# Binder Recognition at a Helix-and-Strand Surface of a NIPSNAP Domain Protein

## The two sequences and the site

The target is a NIPSNAP domain-containing protein from Gammaproteobacteria, possibly one domain of a longer chain.

Target sequence: MIFQLRQYDIHPGKMLAWIEVFETHIRPLHQRLGMTIHGAWQALDTNTFIWIRGFETEAAIDVLEAAYFGSPERKALGDLPQQLIEKMTITRLTDYDPPSTIS

The starting binder is a minibinder of 86 residues.

Starting design: SEQKRKLFEFAFGTDSEEEGKQILRKVAKELKKVMKERGGKQFYEDLDIALQNLGFDTEKYDPLVMYRLAKYLAEVAPEFPQHVMI

Computed backbone of the complex, before any changes:
Amino acid sequence: MIFQLRQYDIHPGKMLAWIEVFETHIRPLHQRLGMTIHGAWQALDTNTFIWIRGFETEAAIDVLEAAYFGSPERKALGDLPQQLIEKMTITRLTDYDPPSTIS
Amino acid sequence: SEQKRKLFEFAFGTDSEEEGKQILRKVAKELKKVMKERGGKQFYEDLDIALQNLGFDTEKYDPLVMYRLAKYLAEVAPEFPQHVMI
């Protein structure tokens, strides 16, 4: 599994509007396209929205991203996400093997 | 990378990664112009228009080709990653 930790710094006063866009449009579109969302959170101390989505393989990322940006639902949003998001940071993640305990 | 070279050969007719990057820099300049003229609300439509304005036949570019071109454009034009990745 390849995960993306996506951190969005949201413009002041725009967090509720962003959460509405995310929950009404972005999450359902991800579900329809088969992209798993592993969690979504608002930060306690900053105006930051953090969410994680996963892909089975690195090869699937380009295919699913192309389907996402090519979809009628994403096209209908236009630049609304860009209007609400001030800055984006993406950290790519993978599972790690826990250390084994050998007696 | 092999994926990048194959994309540039298909889309631009060059197997040179450096020539493909130079084409993407020209596309980025034209894209800024198109976005300014059209309001910048539909990034992938504006990218399609920018490519056509530079003489490329985008009818053969499916969504995967378009996305990969945008991704590599963002590598050479640091103002575009948020347009491509959001």

Every structure, gain, loss and tie described here was computed; none was measured.

The site combined three kinds of surface. One target helix offered acidic Asp62 and Glu65 beside Ala66 and Phe69. A second region, around Lys75, Gly78 and Asp79, offered backbone groups and a negative charge. Strand residues Arg6, Met88 and Ile90 lay beyond, near Gln82 and Ile85. The starting binder met the first with helix 4 and with Tyr44 of helix 3, the second with the loop holding Lys41 and Gln42, and the third with helix 5 and the chain end. Each design below was compared with the running best, at first the starting binder itself, and replaced it only if predicted to be better.

## The Asp79 loop and the acidic helix

For binding to the target, Lys41 to Glu, Arg68 to Glu and Lys71 to Met were together predicted to be very harmful, and the running best stood. Lys41, in the loop, had paired with the target's Asp79, while Arg68 and Lys71, on helix 4, had both formed salt bridges with its Asp62. The model found no settled placement for the new binder, so its contacts cannot be described. A likely reason is charge: two substitutions set Glu near target acids, and Met cannot form a salt bridge.

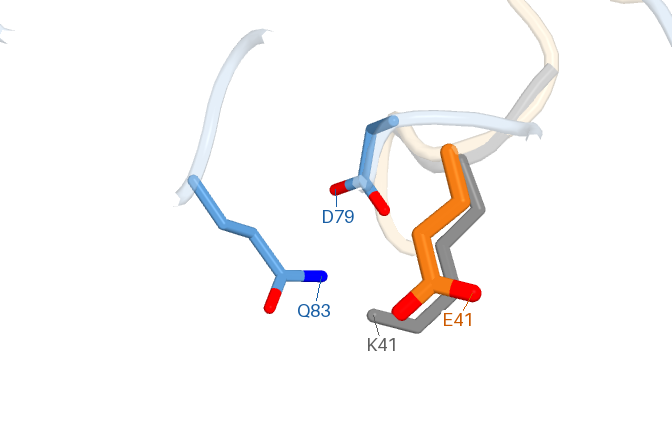
The binder's Lys41 to Glu near target Asp79 and Gln83, laid onto the earlier pose, with the old side chain gray, the new one orange and the target blue. Each close-up shows one of several predicted models, with close polar atoms joined by dashes; the discussion ignores those that don't recur across predictions.

The binder with Gln42 to His, Leu64 to Phe and Met85 to Val was predicted to underperform the running best by a wide margin, and was dropped. The Gln42 side chain had hydrogen-bonded to the backbone of target Lys75. Leu64 had packed on Asp62, Val63 and Ala66, and Met85, on helix 5, on Met88 and Ile90. No reliable new arrangement emerged. Altered side-chain size at the two nonpolar positions may have contributed, but the three effects cannot be separated.

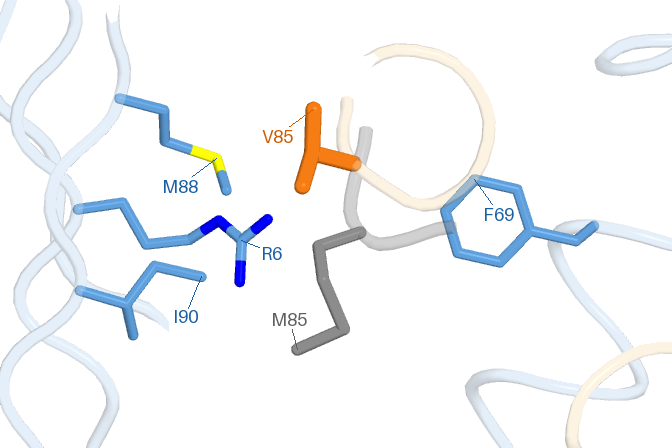
The binder's Met85 to Val beside target Arg6, Phe69, Met88 and Ile90.

In terms of binding the target, Gln42 to Asn, Tyr44 to Trp and Gln82 to Lys presumably made the binder on par with the running best, which was kept. Asn42 packed on target Gly78, and its backbone hydrogen-bonded to Asp79. Trp44 still packed on Phe69. On helix 5, the Lys82 side chain reached the backbone of target Gln82 and Ile85, where the binder's Gln82 had packed on Met88. Meanwhile Lys41 lost its salt bridge with Asp79, so gains and losses plausibly cancelled.

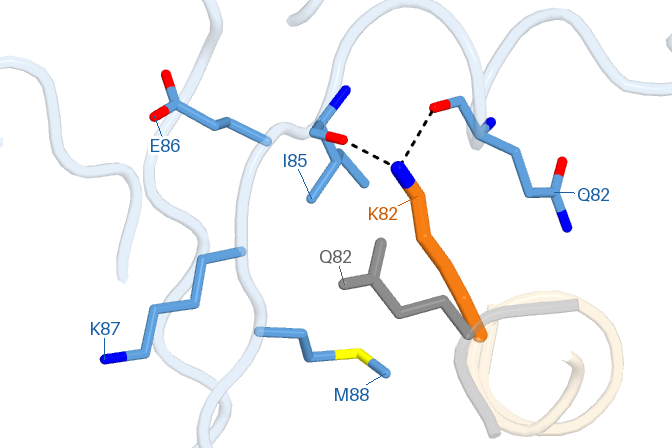
The binder's Gln82 to Lys near target Gln82, Ile85, Glu86, Lys87 and Met88.

Grafting Leu64 to Tyr, Gln82 to Tyr and Met85 to Phe onto the running best was predicted to loosen its grip on the target severely, so none was carried forward. The old residues had covered the Asp62 to Ala66 stretch and the Met88 and Ile90 strands. The new binder had no dependable placement. Three bulkier aromatic side chains may simply have been too large for surfaces already in close contact.

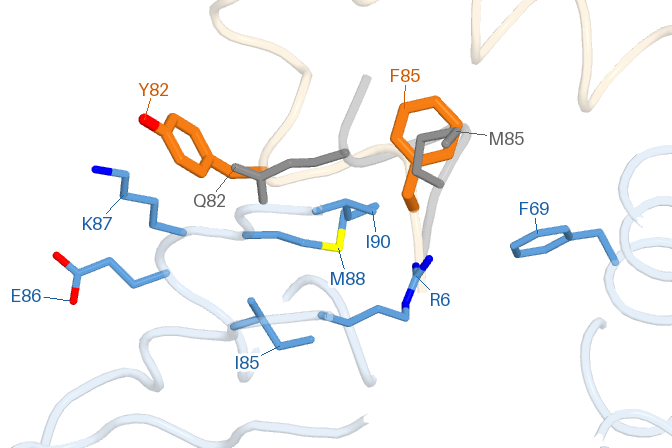
The binder's Met85 to Phe and Gln82 to Tyr near target Arg6, Phe69, Ile85, Met88 and Ile90.

## Helix 5 and the chain end

For binding to the target, His83 to Glu, Val84 to Tyr and Ile86 to Arg were together predicted to be harmful, and the running best stayed. Glu83 gained a hydrogen bond and packing with target Gln82, which His83 had only approached. Residue 84 remained at the margin of Phe69. Arg86, near the chain end, kept its backbone hydrogen bond to target Arg74 but lost Ile86's packing on Ile85. A charged side chain probably suited that partly nonpolar spot less well than Ile.

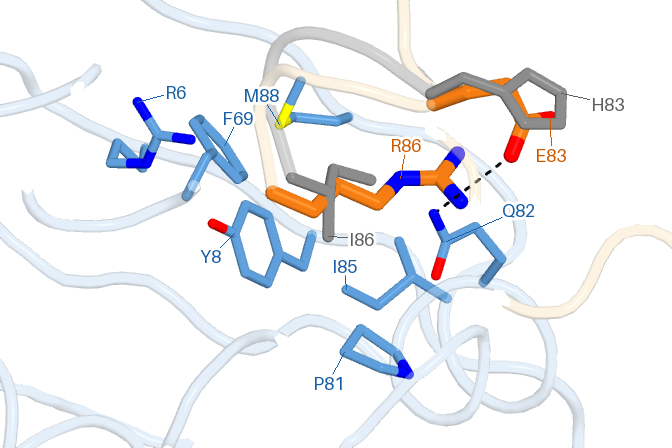
The binder's Ile86 to Arg and His83 to Glu near target Tyr8, Pro81, Gln82, Ile85 and Met88.

## Helix 4 over Asp62, Ala66 and Phe69

The binder with Arg68 to Tyr, Lys71 to Arg and His83 to Ser was predicted to fall far short of the running best, which remained in place. Arg68 and Lys71 had each formed a salt bridge with target Asp62; His83 had made little contact. The modelled position of the new binder was too uncertain to read. Arg71 kept its positive charge, so the charge lost at position 68 is the plainer suspect, though the trio was never separated.

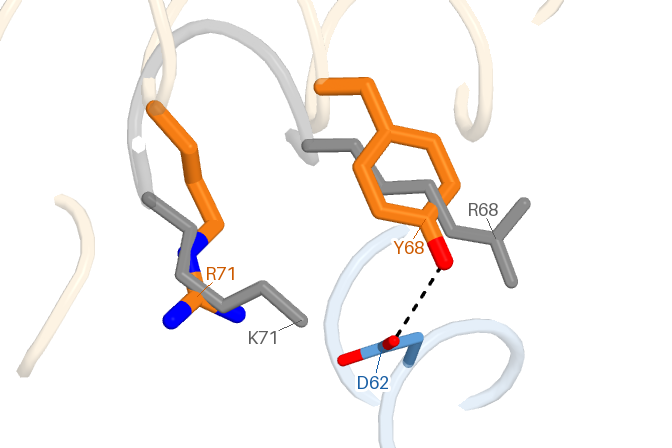
The binder's Arg68 to Tyr and Lys71 to Arg facing target Asp62.

In terms of binding the target, Gln42 to Trp, Leu64 to His and Met85 to Trp presumably made the binder far inferior to the running best, and all three were discarded. They replaced the side-chain hydrogen bond to the Lys75 backbone, the Leu packing along Asp62, Val63 and Ala66, and the Met packing on Met88 and Ile90. No trustworthy new contacts could be listed. Trp is much bulkier than either residue it replaced, which may have disturbed the fit.

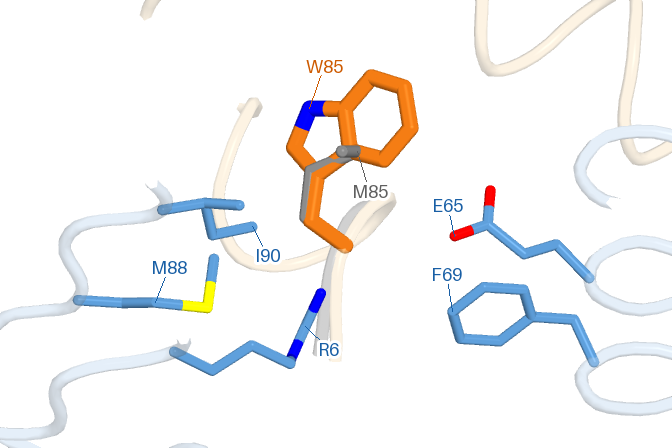
The binder's Met85 to Trp near target Arg6, Glu65, Phe69, Met88 and Ile90.

Grafting Tyr67 to Val and Lys71 to Trp onto the running best was predicted to loosen its grip on the target greatly, and neither was retained. Tyr67 had covered target Asp62, Glu65, Ala66 and Phe69, more of this helix than any other binder residue, while Lys71 had bridged to Asp62. The new placement was unresolved. The pair removed both a broad aromatic surface and a positive charge, a plausible cause.

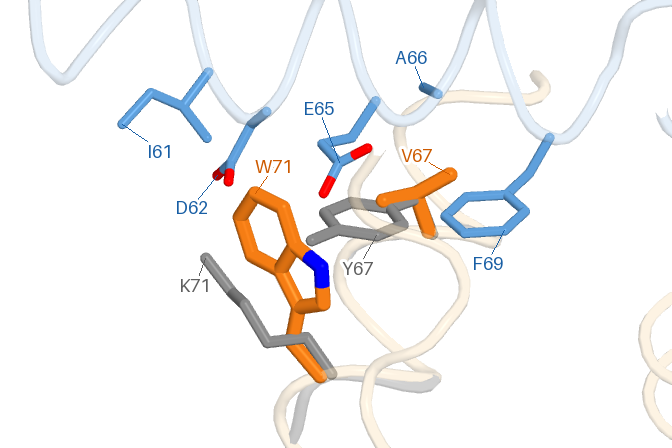
The binder's Tyr67 to Val and Lys71 to Trp, laid onto the earlier pose, near target Asp62, Glu65, Ala66 and Phe69.

For binding to the target, Lys41 to Tyr and Val84 to Met were predicted to be harmful, and the running best was unchanged. Tyr41 kept the backbone hydrogen bond to target Asp79 and still packed there, but the salt bridge vanished because Tyr carries no positive charge. Met84, like Val84, only skirted Phe69. Ile86 gained packing on Pro81, evidently not enough to compensate.

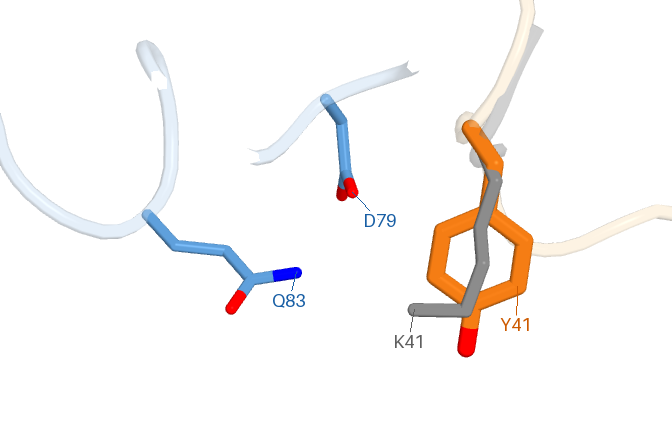
The binder's Lys41 to Tyr near target Asp79 and Gln83.

The binder with Tyr44 to Glu, Lys71 to Trp and Ile86 to Gly was predicted to do far worse than the running best and was set aside. Tyr44 had packed on target Phe69, Lys71 had bridged to Asp62, and Ile86 had packed on Gln82, Ile85 and Met88. The model settled on no clear pose. Gly has no side chain to replace that last packing, and Glu offers no aromatic surface to Phe69, so either could have contributed.

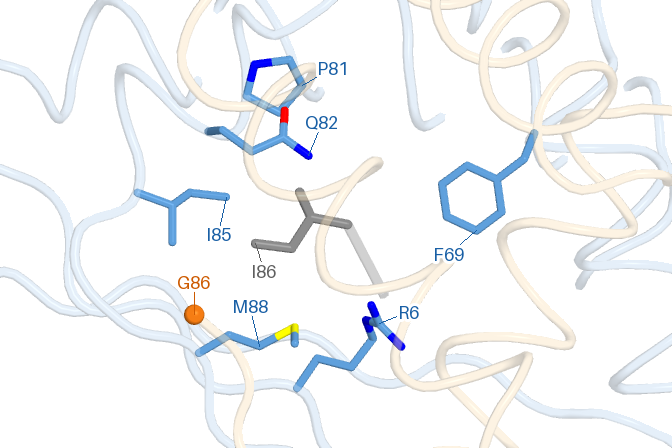
The binder's Ile86 to Gly, laid onto the earlier pose, near target Pro81, Gln82, Ile85 and Met88.

In terms of binding the target, Leu64 to Asn and Tyr67 to Phe presumably made the binder much inferior to the running best, so both original residues stayed. Leu64 had packed on target Asp62, Val63 and Ala66, and Tyr67 on Asp62, Glu65, Ala66 and Phe69. The replacement contacts could not be established. Polar Asn is a poorer match than Leu for Val63 and Ala66; whether losing the Tyr hydroxyl also mattered is unresolved.

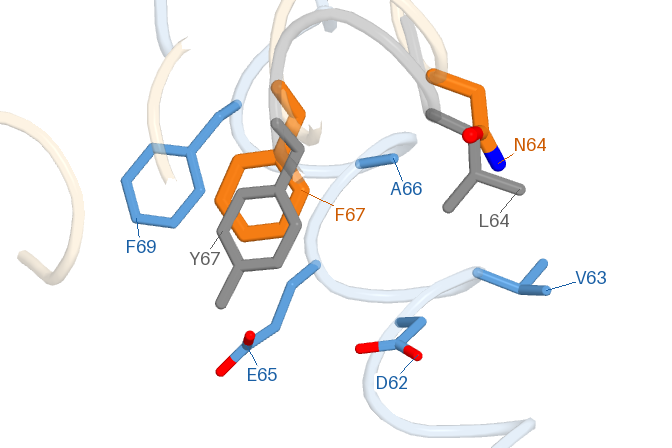
The binder's Tyr67 to Phe and Leu64 to Asn near target Asp62, Val63, Glu65, Ala66 and Phe69.

Grafting Tyr44 to Phe, Tyr67 to Asn and Met85 to Tyr onto the running best was predicted to loosen its grip on the target, and none was adopted. Phe44 still packed on target Phe69. Asn67 kept only Ala66 of Tyr67's four partners, and Tyr85 lost Ile90 while holding Met88. Lys71 gained a salt bridge with Glu65. The small, polar Asn probably could not replace the broad Tyr surface.

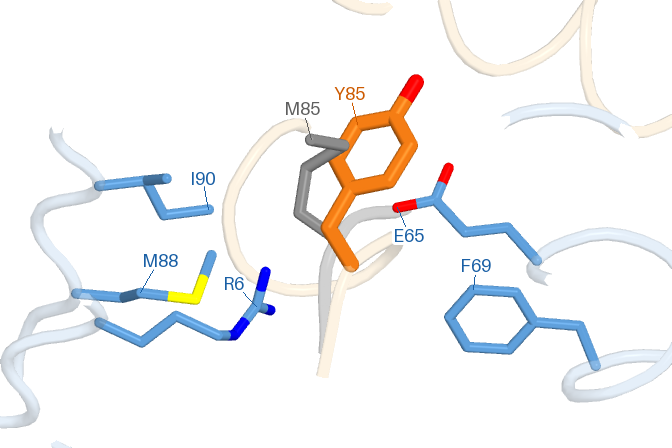
The binder's Met85 to Tyr near target Arg6, Glu65, Phe69, Met88 and Ile90.

## Helix 5 against Gln82, Met88 and Ile90

For binding to the target, Gln82 to Lys, His83 to Phe and Met85 to Gln were together predicted to be beneficial, and all three entered the running best. The Lys82 side chain hydrogen-bonded to the backbone of target Gln82 and Ile85. Phe83 packed on target Gln82, which His83 had barely approached. Gln85 kept the packing on Met88 and Ile90 and the backbone hydrogen bond to Arg6. The added contacts around Gln82 plausibly helped, without showing which substitution mattered most.

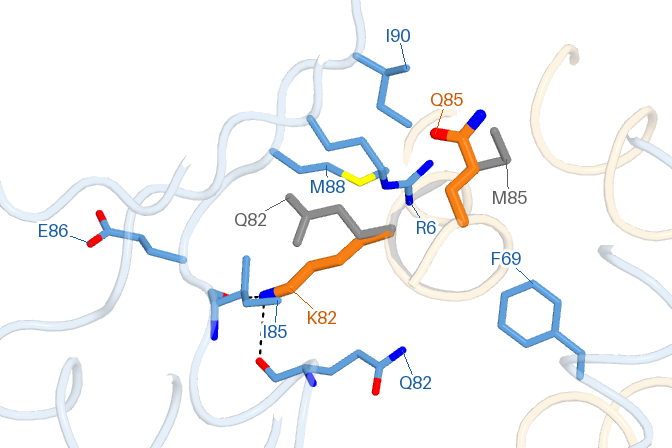
The binder's Met85 to Gln and Gln82 to Lys near target Arg6, Gln82, Ile85, Met88 and Ile90.

The binder with Lys41 to Asp, Gln42 to Leu and Tyr67 to Lys was predicted to underperform the running best heavily, and was rejected. Lys41 had bridged to target Asp79, the Gln42 side chain had bonded to the Lys75 backbone, and Tyr67 had packed across the acidic helix. No stable picture of the new interface emerged. Asp41 would bring like charge towards Asp79, one likely fault among three changes.

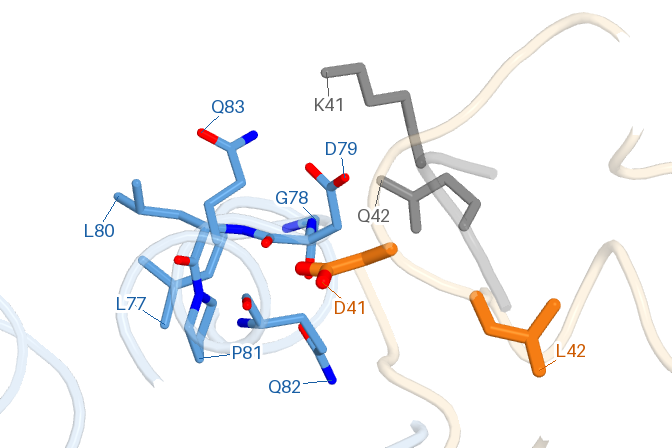
The binder's Lys41 to Asp and Gln42 to Leu, laid onto the earlier pose, near target Gly78, Asp79 and Gln82.

In terms of binding the target, Gln42 to Asn, Tyr44 to Pro and Gln85 to Glu presumably made the binder far inferior to the running best, which was kept. Asn42 held no lasting contact here. Pro44 still packed on target Phe69, and Glu85 kept its backbone hydrogen bond to Arg6 and its packing on Met88, but lost Ile90. A full negative charge may suit that nonpolar pair less well than neutral Gln.

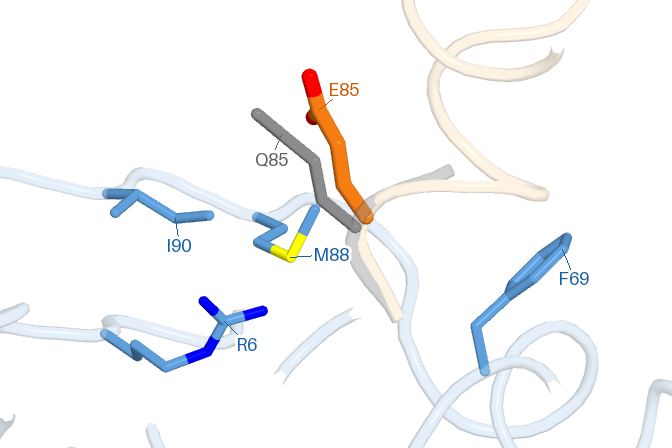
The binder's Gln85 to Glu near target Arg6, Phe69, Met88 and Ile90.

## Helix 2, helix 3 and the turn at Asp79

Grafting Met35 to Arg, Gln42 to Asn and Pro63 to Ala onto the running best was predicted to improve its grip on the target, and all three were carried forward. Met35, on helix 2, had touched nothing lasting; Arg35 formed a salt bridge with target Asp79. Asn42 kept the side-chain bond to the Lys75 backbone and added packing on Gly78 and a backbone bond to Asp79. Ala63, on helix 4, packed on Ala66. Lys41 lost its own salt bridge, but Arg35 now supplied the positive charge, a plausible part of the gain.

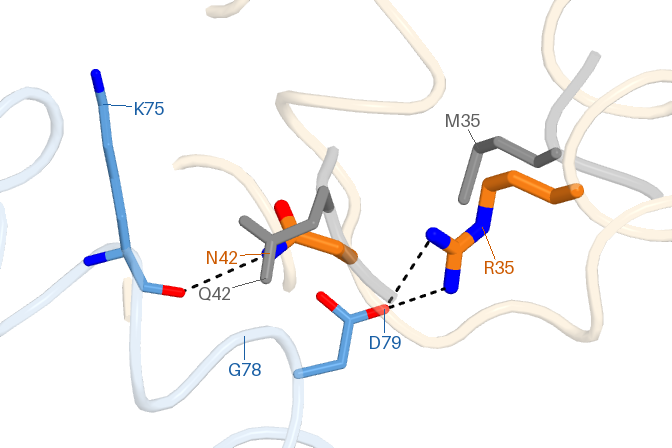
The binder's Gln42 to Asn and Met35 to Arg near target Lys75, Gly78 and Asp79.

For binding to the target, Glu17 to Val and Tyr44 to Trp were predicted to be beneficial, and both joined the running best. Residue 17, on helix 2, had no steady target contact before or after. Trp44 packed on Phe69 as Tyr44 had, while Ile86 gained packing on target Tyr8 and Ile26. Trp's larger aromatic surface may have helped, but the listed contacts do not settle which substitution was responsible.

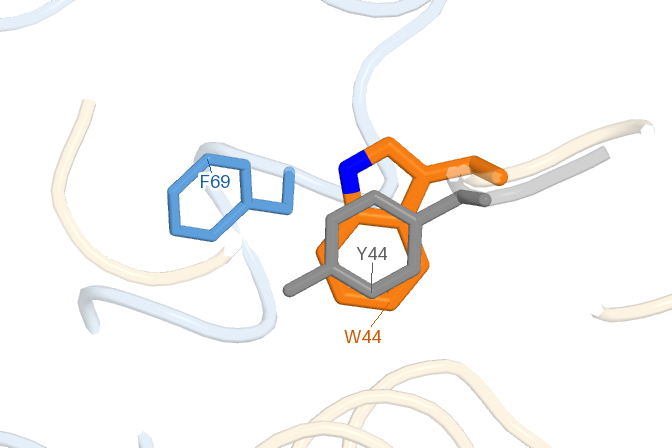
The binder's Tyr44 to Trp against target Phe69.

The binder with Trp44 to Pro, Phe83 to Gln and Gln85 to Glu was predicted to fall well below the running best, and was not kept. Trp44 had packed on target Phe69, Phe83 on Asp79 and Gln82, and Gln85 on Met88 and Ile90. The new binder could not be placed with any assurance. Two aromatic surfaces were lost at once, which may account for part of the decline.

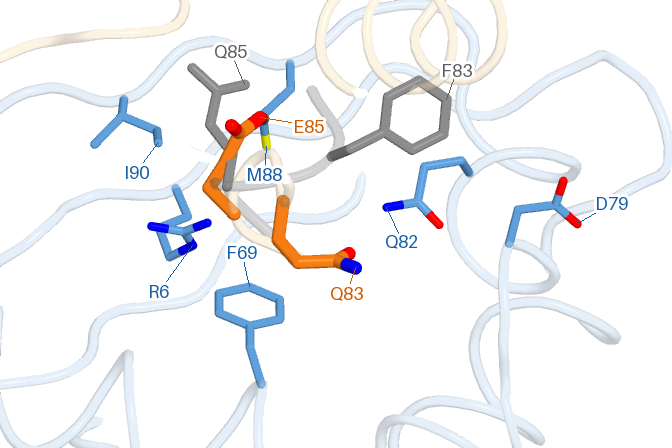
The binder's Gln85 to Glu and Phe83 to Gln near target Arg6, Asp79, Gln82, Met88 and Ile90.

In terms of binding the target, Arg35 to Gln, Asn42 to His and Lys82 to Thr presumably made the binder far inferior to the running best, and all were dropped. Gln35 and Thr82 held no steady target contact, and His42 only grazed Lys75 and Gly78. The backbone bond from Phe43 to Asp79 also disappeared. Neutral Gln cannot form Arg35's salt bridge, a probable share of the loss.

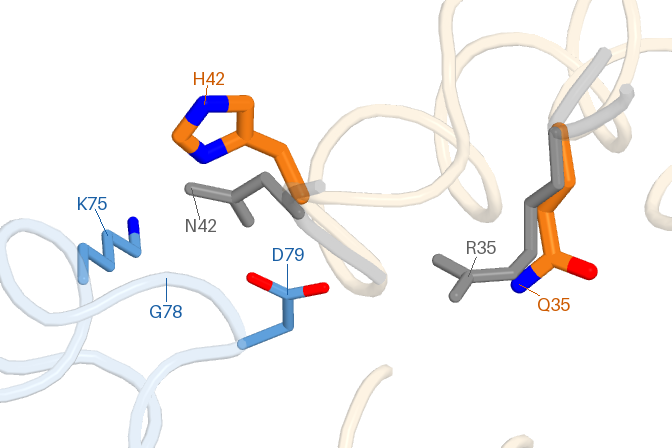
The binder's Asn42 to His and Arg35 to Gln near target Lys75, Gly78 and Asp79.

## The final complex and what this target wants

Final design: SEQKRKLFEFAFGTDSVEEGKQILRKVAKELKKVRKERGGKNFWEDLDIALQNLGFDTEKYDALVMYRLAKYLAEVAPEFPKFVQI

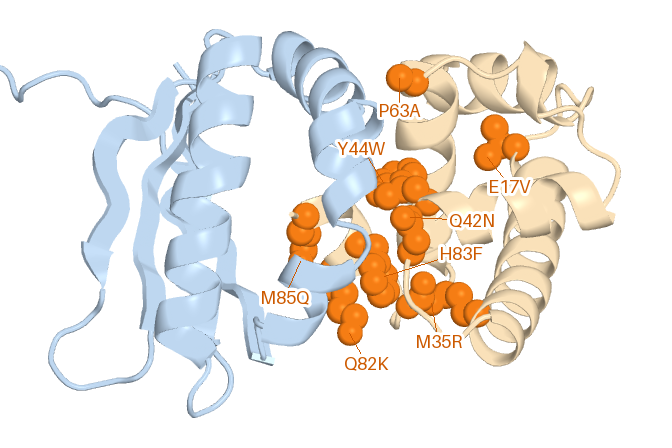
The whole final complex, with the target pale blue, the binder pale orange and the side chains that differ from the start shown as orange spheres.

The overall best was the design that added Val17 and Trp44 to the earlier gains, and it was predicted to bind far better than the starting binder.

The predictions favor a binder that answers each part of this surface in kind. Facing the target's Asp62, they favor positive charge at binder positions 68 and 71; every design that changed either residue fared far worse, always in combination. Near Asp79, Arg35 was favored, and acidic residues at position 41 are best avoided. Position 42 favors a small polar Asn able to reach the Lys75 backbone, although Asn also appeared in a level design and a much poorer one.

Over Ala66 and Phe69, the predictions favor Leu64, Tyr67 and an aromatic residue at 44, with Trp in the best design. Pro or Glu at 44 appeared only in much weaker designs. On helix 5, Lys82 and Phe83 suit the area around target Gln82, while Gln85 suits Met88 and Ile90 better than Glu or the bulky aromatics tried there. Ile86 should stay nonpolar. Because substitutions always came in groups, these preferences remain provisional position by position.